User: How does this starting nanobody sit on its target, molybdopterin-guanine dinucleotide biosynthesis protein B from Nitrospirota?

Nanobody: EVQLVESGGGVVQPGRSLRLSCAASGFTISSYLMHWVRQAPGKGLEWIGNIFPDGSTLYNPSLKSLVTISRDDSTNTLYLQMNSLRAEDTAIYYCARIDVPRPGEKKNNYWGKGTLVTVSS

Target: MPPVVSFVAASSNSGKTTLIEKIVPILKVRGLRVAVIKHASKGFDVDQPGKDSWRFQEAGADAVVLVGPEQLAVMRRLTGPPAPGEVELLAGNVDIIIKEGFKQDEINRIEVFRAGVSAERPLSLDDPSFLALVSDKPFSVPIPRFDLDDAEGVAEFIVRLHGL

A model of the two together, with the target as the first chain:
């Protein structure tokens, strides 16, 4: 099982997605294979109406698999929550798994905090179990702290922490 | 038994430099991620920086130009070099071994008792 690092925030619009979008290419330049797992608590729609794959799903298929020359897509109906570790296995042959939005289930969590969006203070002020805090303001926390725009520093930290 | 003992604190004038030491026993210091953390009077804990087993370092961006962390493996000792000290650097300075949590493993954290640095004119 490759290392798993979760990016979490107390509030939406904290910059998690933007930070991950910057970190992935940095890790790729280092030759690492990267998987990203997103928790879409309100559901998601990645297919387009009218496409063959969409039509198969609308017809009630329990799974639709698209096989192209450079991509594979699997869309599967869930009858219940995935088993522990099942989603990580779908990430497959990678060197690191990045999770977004798995606030309560991960022990390797990095907090992302942006002032003025809703939460008044970062979770890390009261919970040192976070690996690091990435924030747009300085806070006195006992864990590593990075500026919100320092994707290079965060990527380096992750690489060094896991011996990659 | 894991022990961390800080030393080298004291009263120092603003603008001066100071080197703190952290003697480690009960484990090999170069096998673990080691941190320096400080606490100013009436403030919360503030991370200063760390040193990885491979010797690379990472620093709090607010302190990056003022501090250097190093390690002497032959004496099992961690160091914090502080330059251009200011009154706001008055704090108790701790070294710590803060283990990285892994799935199914307990996090082990070991802290020294700290050494007081007072920056006073």
């Amino acid at each position: 099982m490759p290392p798993v690092v979760s990016f979490v925030a107390a509030s939406s619009n904290s910059g998690k997605t933007t930070l991950i979008e910057k970190i992935v290419p940095i890790l790729k330049v280092r030759g690492l294979r990267v998987a990203v797992i997103k928790h879409a608590s309100k559901g998601f729609d990645v297919d387009q109406p009218g496409k063959d794959s969409w039509r198969f799903q609308e017809a009630g298929a329990d799974a639709v698999v698209l096989v192209g020359p450079e991509q594979l897509a699997v869309m599967r109906r869930l009858t219940g929550p995935p088993a522990p570790g099942e989603v990580e296995l779908l990430a497959g042959n990678v060197d690191i798994i990045i999770k977004e939005g798995f606030k309560q289930d991960e022990i390797n969590r990095i907090e992302v905090f942006r002032a003025g969006v809703s939460a008044e203070r970062p979770l890390s002020l009261d919970d040192p179990s976070f690996l690091a805090l990435v924030s747009d303001k300085p806070f006195s926390v006992p864990i590593p702290r990075f500026d919100l725009d320092d994707a290079e520093g965060v990527a380096e930290f992750i690489v060094r922490l896991h011996g990659l | 038994e894991v022990q961390l003992v800080e030393s080298g604190g004291g009263v120092v004038q603003p603008g001066r430099s100071l080197r703190l030491s952290c003697a480690a026993s009960g484990f090999t210091i170069s096998s673990y991620l080691m941190h320096w953390v400080r606490q100013a009077p009436g403030k919360g804990l503030e991370w200063i920086g760390n040193i990885f087993p491979d010797g690379s370092t990472l620093y709090n961006p607010s302190l990056k130009s003022l501090v250097t962390i190093s390690r002497d493996d032959s004496t099992n000792t961690l160091y914090l070099q502080m330059n251009s000290l200011r009154a706001e650097d008055t704090a108790i300075y701790y070294c710590a071994r803060i283990d990285v949590p892994r799935p199914g493993e307990k996090k082990n954290n070991y802290w020294g008792k700290g050494t007081l640095v007072t920056v006073s004119s």

Model: Its framework residues L45 and W47 form backbone hydrogen bonds with target V141 and, with H35 and V37, cover the target's P142 to P144 loop. CDR2 meets the target helix carrying F157 and R160, while CDR3 reaches target L161 and I107. Numbering is sequential along each chain. All structures and outcomes here are computed, not measured.

User: The first step is F52Y+R102Y. Binder F52 rests on target F157 and R160, and R102 grazes target I107. Is the variant predicted to be a stronger or weaker binder than its parent, the starting design?

Model: Neither, about on par, so the parent stays. Y52 trades target F157 for L161, and Y102 reaches target P2 and P3, but other contacts are lost, perhaps offsetting these.

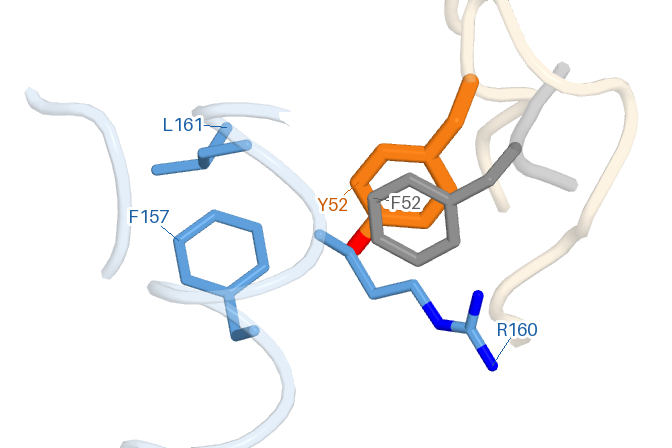
F52Y beside target F157, R160 and L161, with the old side chain gray, the new one orange and target residues blue. Throughout, dashed lines are the polar contacts of just the one model drawn; some don't hold up in repeat predictions, and the text doesn't count them.

User: Which direction does predicted affinity move with F52I, removing the ring that lies on target F157 and R160?

Model: Nowhere; it stays put. I52 keeps target R160 and loses F157, suggesting that a ring is not essential here.

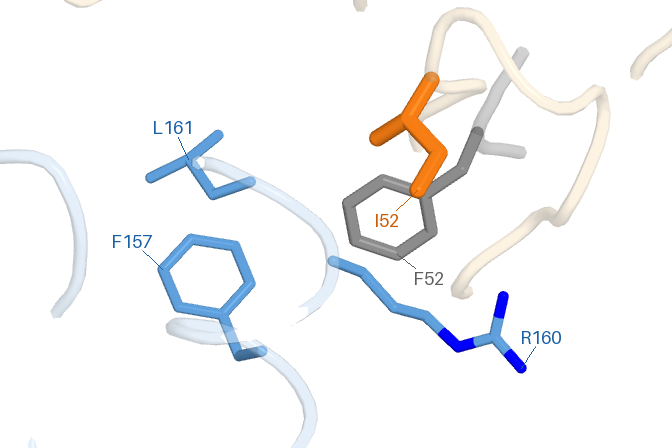
F52I beside target F157, R160 and L161.

User: Binder L58 lies against target F146 and F157, while R102 and P103 skim target I107. Suppose L58W+R102G+P103L is introduced. What happens to modelled binding?

Model: It probably weakens. W58 keeps target F146 and adds G153 and E156 but leaves F157, and L103 meets target M1. Tryptophan may fit poorly, or CDR3 may change shape; the effects cannot be separated.

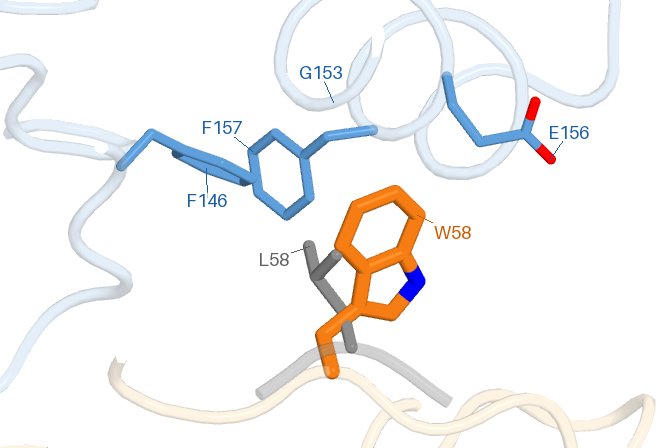
L58W among target F146, G153, E156 and F157.

User: P103I alone replaces that CDR3 proline at the edge of target I107. Is the variant predicted to bind more tightly than the parent?

Model: No, far less tightly, and it has no reliable placement on the target. Since the proline makes so little contact, a bulky, beta-branched replacement may be disturbing the loop's shape.

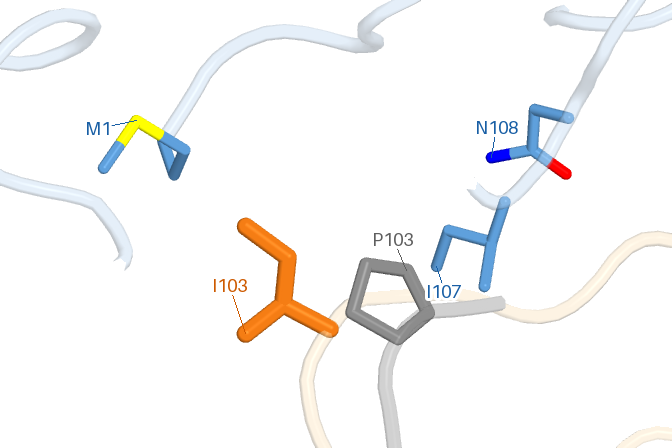
P103I near target M1, I107 and N108.

User: Binder V100, in CDR3, touches target L161. Up, down, or flat: predicted binding after V100M?

Model: Flat. The longer methionine reaches target L131 as well, but binder D54 loses its salt bridge to target R160, possibly cancelling any benefit.

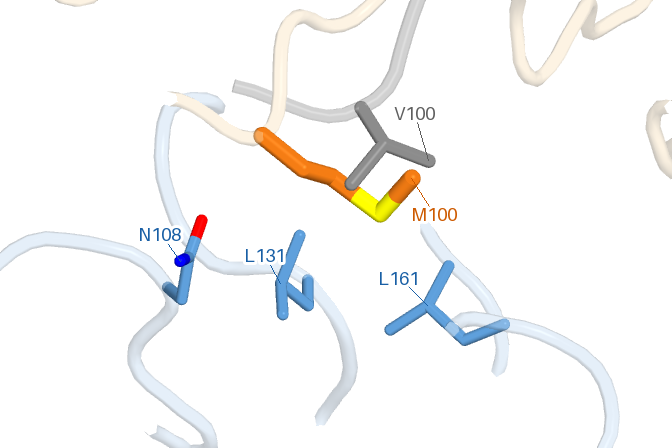
V100M near target N108, L131 and L161.

User: P103V puts valine where proline brushes target I107. Is this a stronger or weaker binder in the predictions?

Model: Much weaker, with no dependable bound arrangement. Valine branches close to the backbone, as isoleucine does, so it may distort the loop similarly.

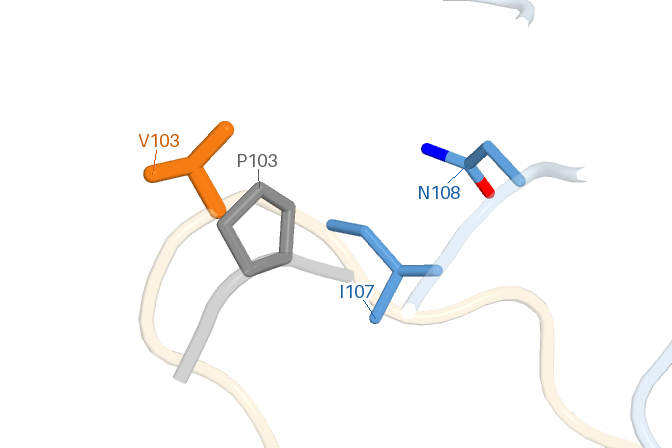
P103V near target I107 and N108.

User: Binder S56 hydrogen-bonds to target R160, F52 covers target F157 and R160, and R102 grazes target I107. Which way does computed affinity move with F52L+S56A+R102Q?

Model: Downward. L52 and A56 both touch target R160, but the hydrogen bond and position 52's contact with target F157 are gone, and Q102 stays peripheral. The smaller side chains may cover the helix less well, though no single substitution can be blamed.

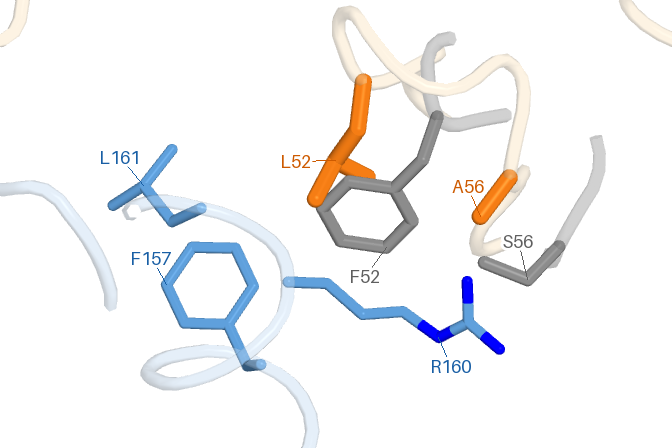
F52L and S56A beside target F157, R160 and L161.

User: Binder L33, in CDR1, only just reaches target L161. Suppose L33Y is introduced. What is expected of binding?

Model: It probably weakens sharply, and no convincing complex emerges. The large ring may not fit the space beside the target helix.

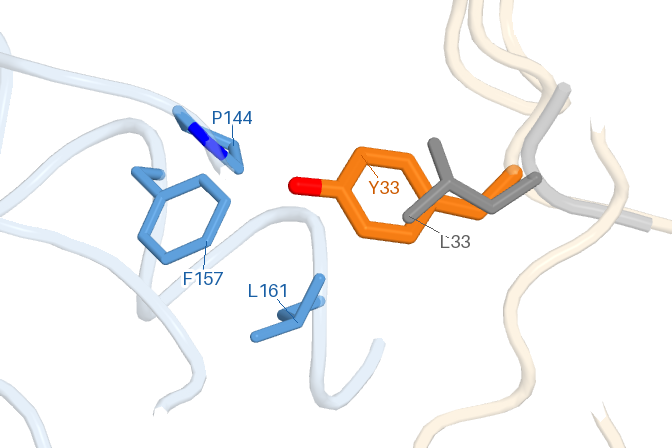
L33Y near target P144, F157 and L161.

User: F52E+R102I+P103H changes the ring on target F157 and R160, plus two residues skimming target I107. Is binding predicted to be tighter than the parent's?

Model: No, far looser. The binder's position is too uncertain for contacts to explain why, and any of the substitutions could contribute.

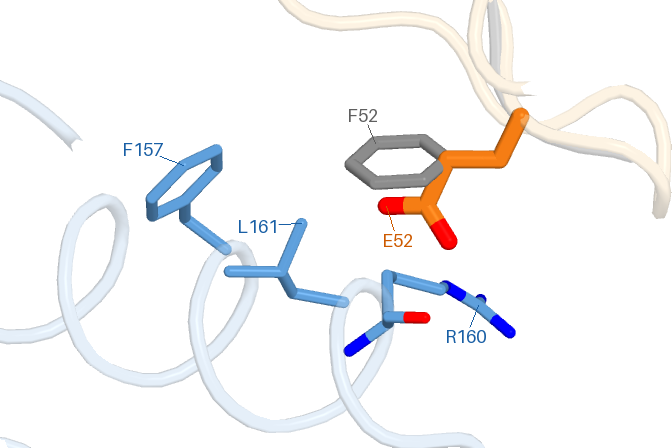
F52E, laid onto the parent's pose, beside target F157, R160 and L161.

User: Up, down, or flat: modelled binding after F52E alone, at that same contact with target F157 and R160?

Model: Down, a long way, again without a trustworthy placement. Glutamate could in principle pair with arginine, but burying a charge beside target F157 probably costs more than it returns.

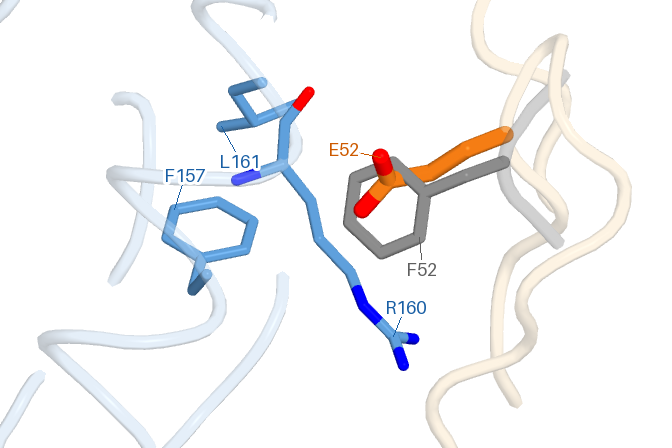
F52E beside target F157, R160 and L161.

User: Binder L33 brushes target L161, and D54 forms the salt bridge with target R160. Is L33E+D54Q predicted to be stronger or weaker?

Model: Far weaker, with no well-defined complex. It puts a charge near a hydrophobic residue and removes a charge pair, and either could be responsible.

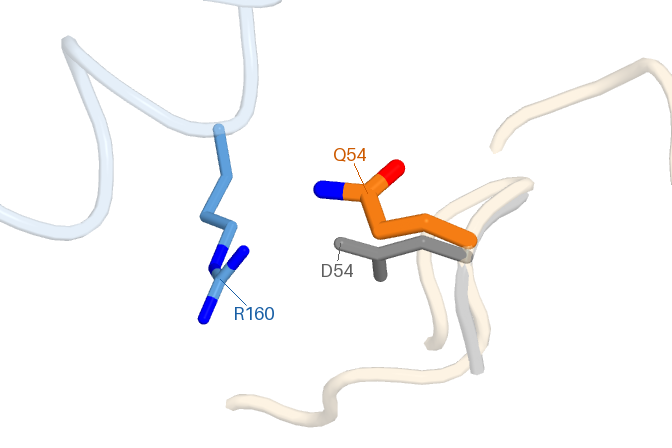
D54Q, laid onto the parent's pose, beside target R160.

User: Binder L33 and P103 make only glancing contact with target L161 and I107, respectively. Which direction does predicted affinity move with L33I+P103A?

Model: Upward, by a large margin, and this becomes the parent. I33 settles against target L161, while A103 has no lasting target contact. Isoleucine may fit the hydrophobic surface better and alanine may relax CDR3, but the credit belongs to the pair.

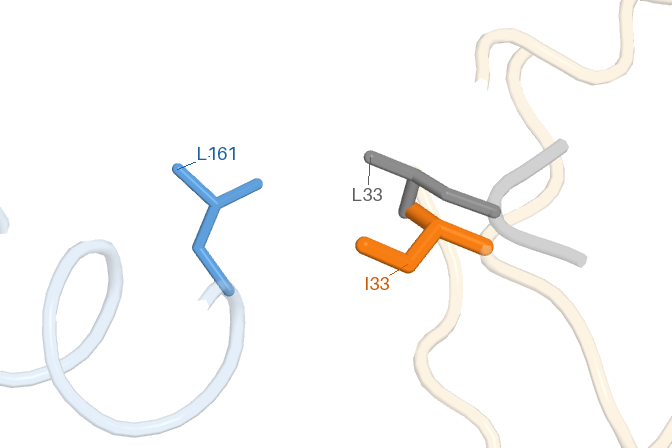
L33I beside target L161.

User: In this parent, binder R102, A103 and N108 have no persistent contact with the target. Suppose R102L+A103P+N108Q goes in. What happens to computed binding?

Model: Probably little change at all, so the parent stays. The restored proline grazes target I107, and the other two remain unengaged. Alanine at 103 seems dispensable in this combination.

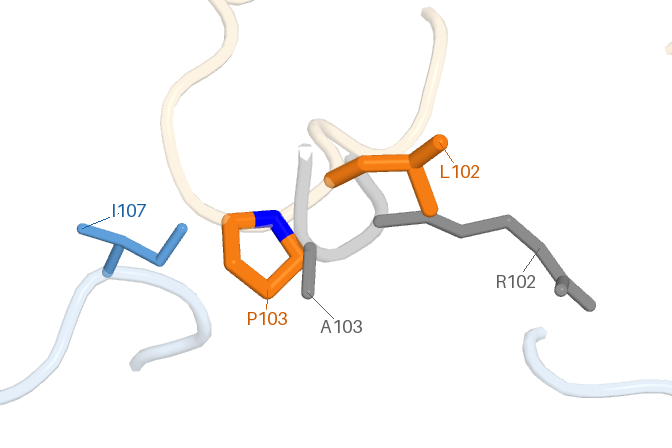
A103P and R102L near target I107.

User: Binder N50 lightly touches target P144 and F157, F52 sits on target F157 and R160, and binder K107 skims target P128 and S129. Is N50L+F52E+K107Y expected to bind more tightly?

Model: No, much less tightly, and its placement is unresolved. F52E is damaging on its own in the starting design, making it the likeliest cause, though the others may contribute.

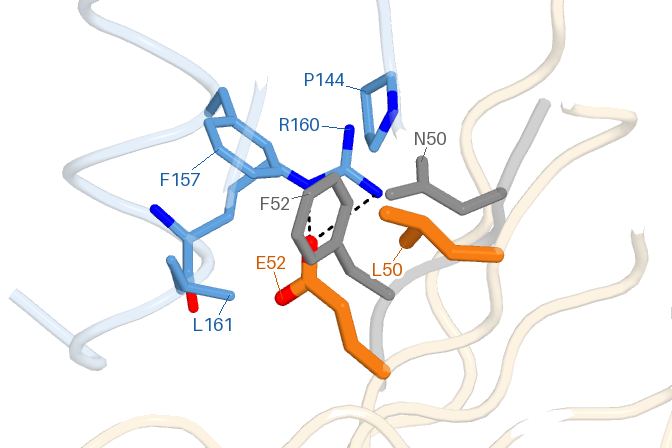
F52E and N50L near target P144, F157, R160 and L161.

User: Binder I33 rests on target L161, and R102 has no regular partner. Up, down, or flat: predicted binding after I33L+R102K?

Model: Flat, so the parent keeps I33. L33 eases away from target L161, K102 brushes target I107, and binder H35 gains contact with target P144. Isoleucine also seems dispensable, so the contacts leave the large L33I+P103A gain unexplained.

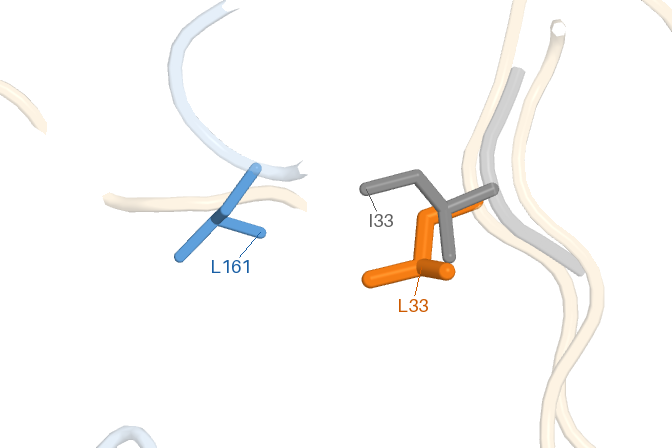
I33L beside target L161.

User: S56L replaces the CDR2 serine that hydrogen-bonds to target R160. Is the variant modelled as stronger or weaker than the parent?

Model: Stronger, and S56L is carried forward. L56 lies against target R160, and binder P61 gains contact with target F146. Arginine has a long nonpolar stem, and covering it may be worth more than an exposed hydrogen bond that competes with water.

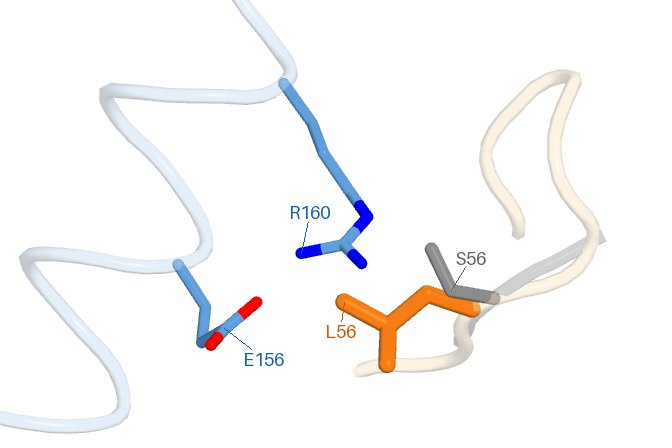
S56L beside target E156 and R160.

User: Binder N50 grazes target P144 and F157, while D54 both leans on target R160 and pairs with its charge. Where does predicted affinity go with N50W+D54Q?

Model: Downward. W50 presses on target P144 and F157, but Q54 hardly reaches R160, and binder L58 loses target F146. The missing salt bridge may outweigh the added packing, or tryptophan may crowd its neighbours.

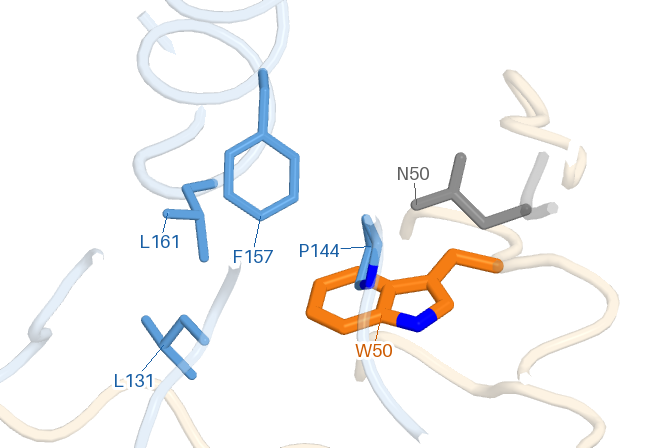
N50W among target L131, P144, F157 and L161.

User: Binder L56 touches target R160, L58 touches target F146 and F157, and R102 is unengaged. Suppose L56Y+L58F+R102K is introduced. What happens to predicted binding?

Model: It likely improves, making this the parent. Y56 and F58 keep those contacts and both add target E156, while K102 only skims target I107. Binder H35 and F52 also pick up target P144 and L161, respectively. The rings plausibly cover the helix more fully, although neither is tested alone.

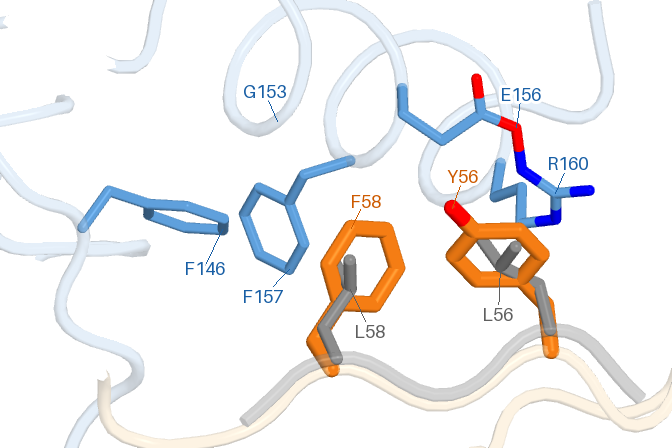
L58F and L56Y among target F146, G153, E156, F157 and R160.

User: Which design is best overall?

Model: The one carrying L33I+S56Y+L58F+R102K+P103A, which is predicted to bind far better than the start and has a confidently modelled interface.

Its sequence: EVQLVESGGGVVQPGRSLRLSCAASGFTISSYIMHWVRQAPGKGLEWIGNIFPDGYTFYNPSLKSLVTISRDDSTNTLYLQMNSLRAEDTAIYYCARIDVPKAGEKKNNYWGKGTLVTVSS

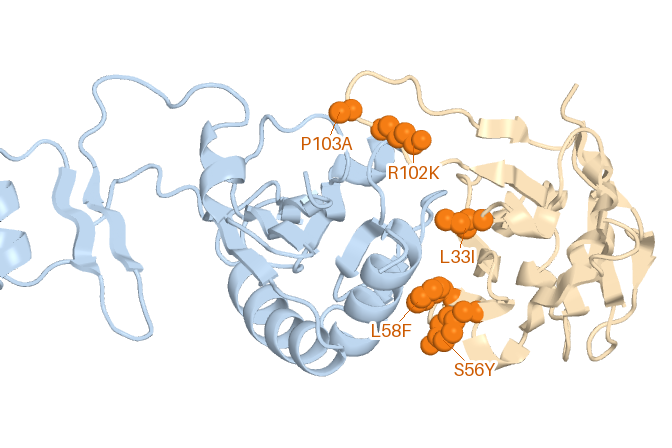
The whole final complex, with the target pale blue, the binder pale orange and side chains that differ from the start as orange spheres.

User: What does this target want from a binder?

Model: The predictions favor a largely hydrophobic face spanning two patches. On the target loop from S140 to P144, binder L45 and W47 supply backbone hydrogen bonds and packing, supported by H35, V37 and E46, though no step tests these positions.

On the target's E156, F157, R160 and L161 helix and nearby F146, they favor a broad CDR2 surface: an uncharged, hydrophobic side chain at 52, leucine or tyrosine at 56, and phenylalanine at 58 alongside that tyrosine. Binder D54 supplies the opposite charge to target R160. Isoleucine or leucine suits binder position 33, and alanine or proline suits 103. In CDR3, V100 and P101 make the contacts, while 102 tolerates several side chains.

The predictions argue against glutamate at 52, tyrosine at 33, and isoleucine or valine at 103. Glutamate at 33, glutamine at 54 and tryptophan at 50 or 58 are also suspect, though they appear only in combinations.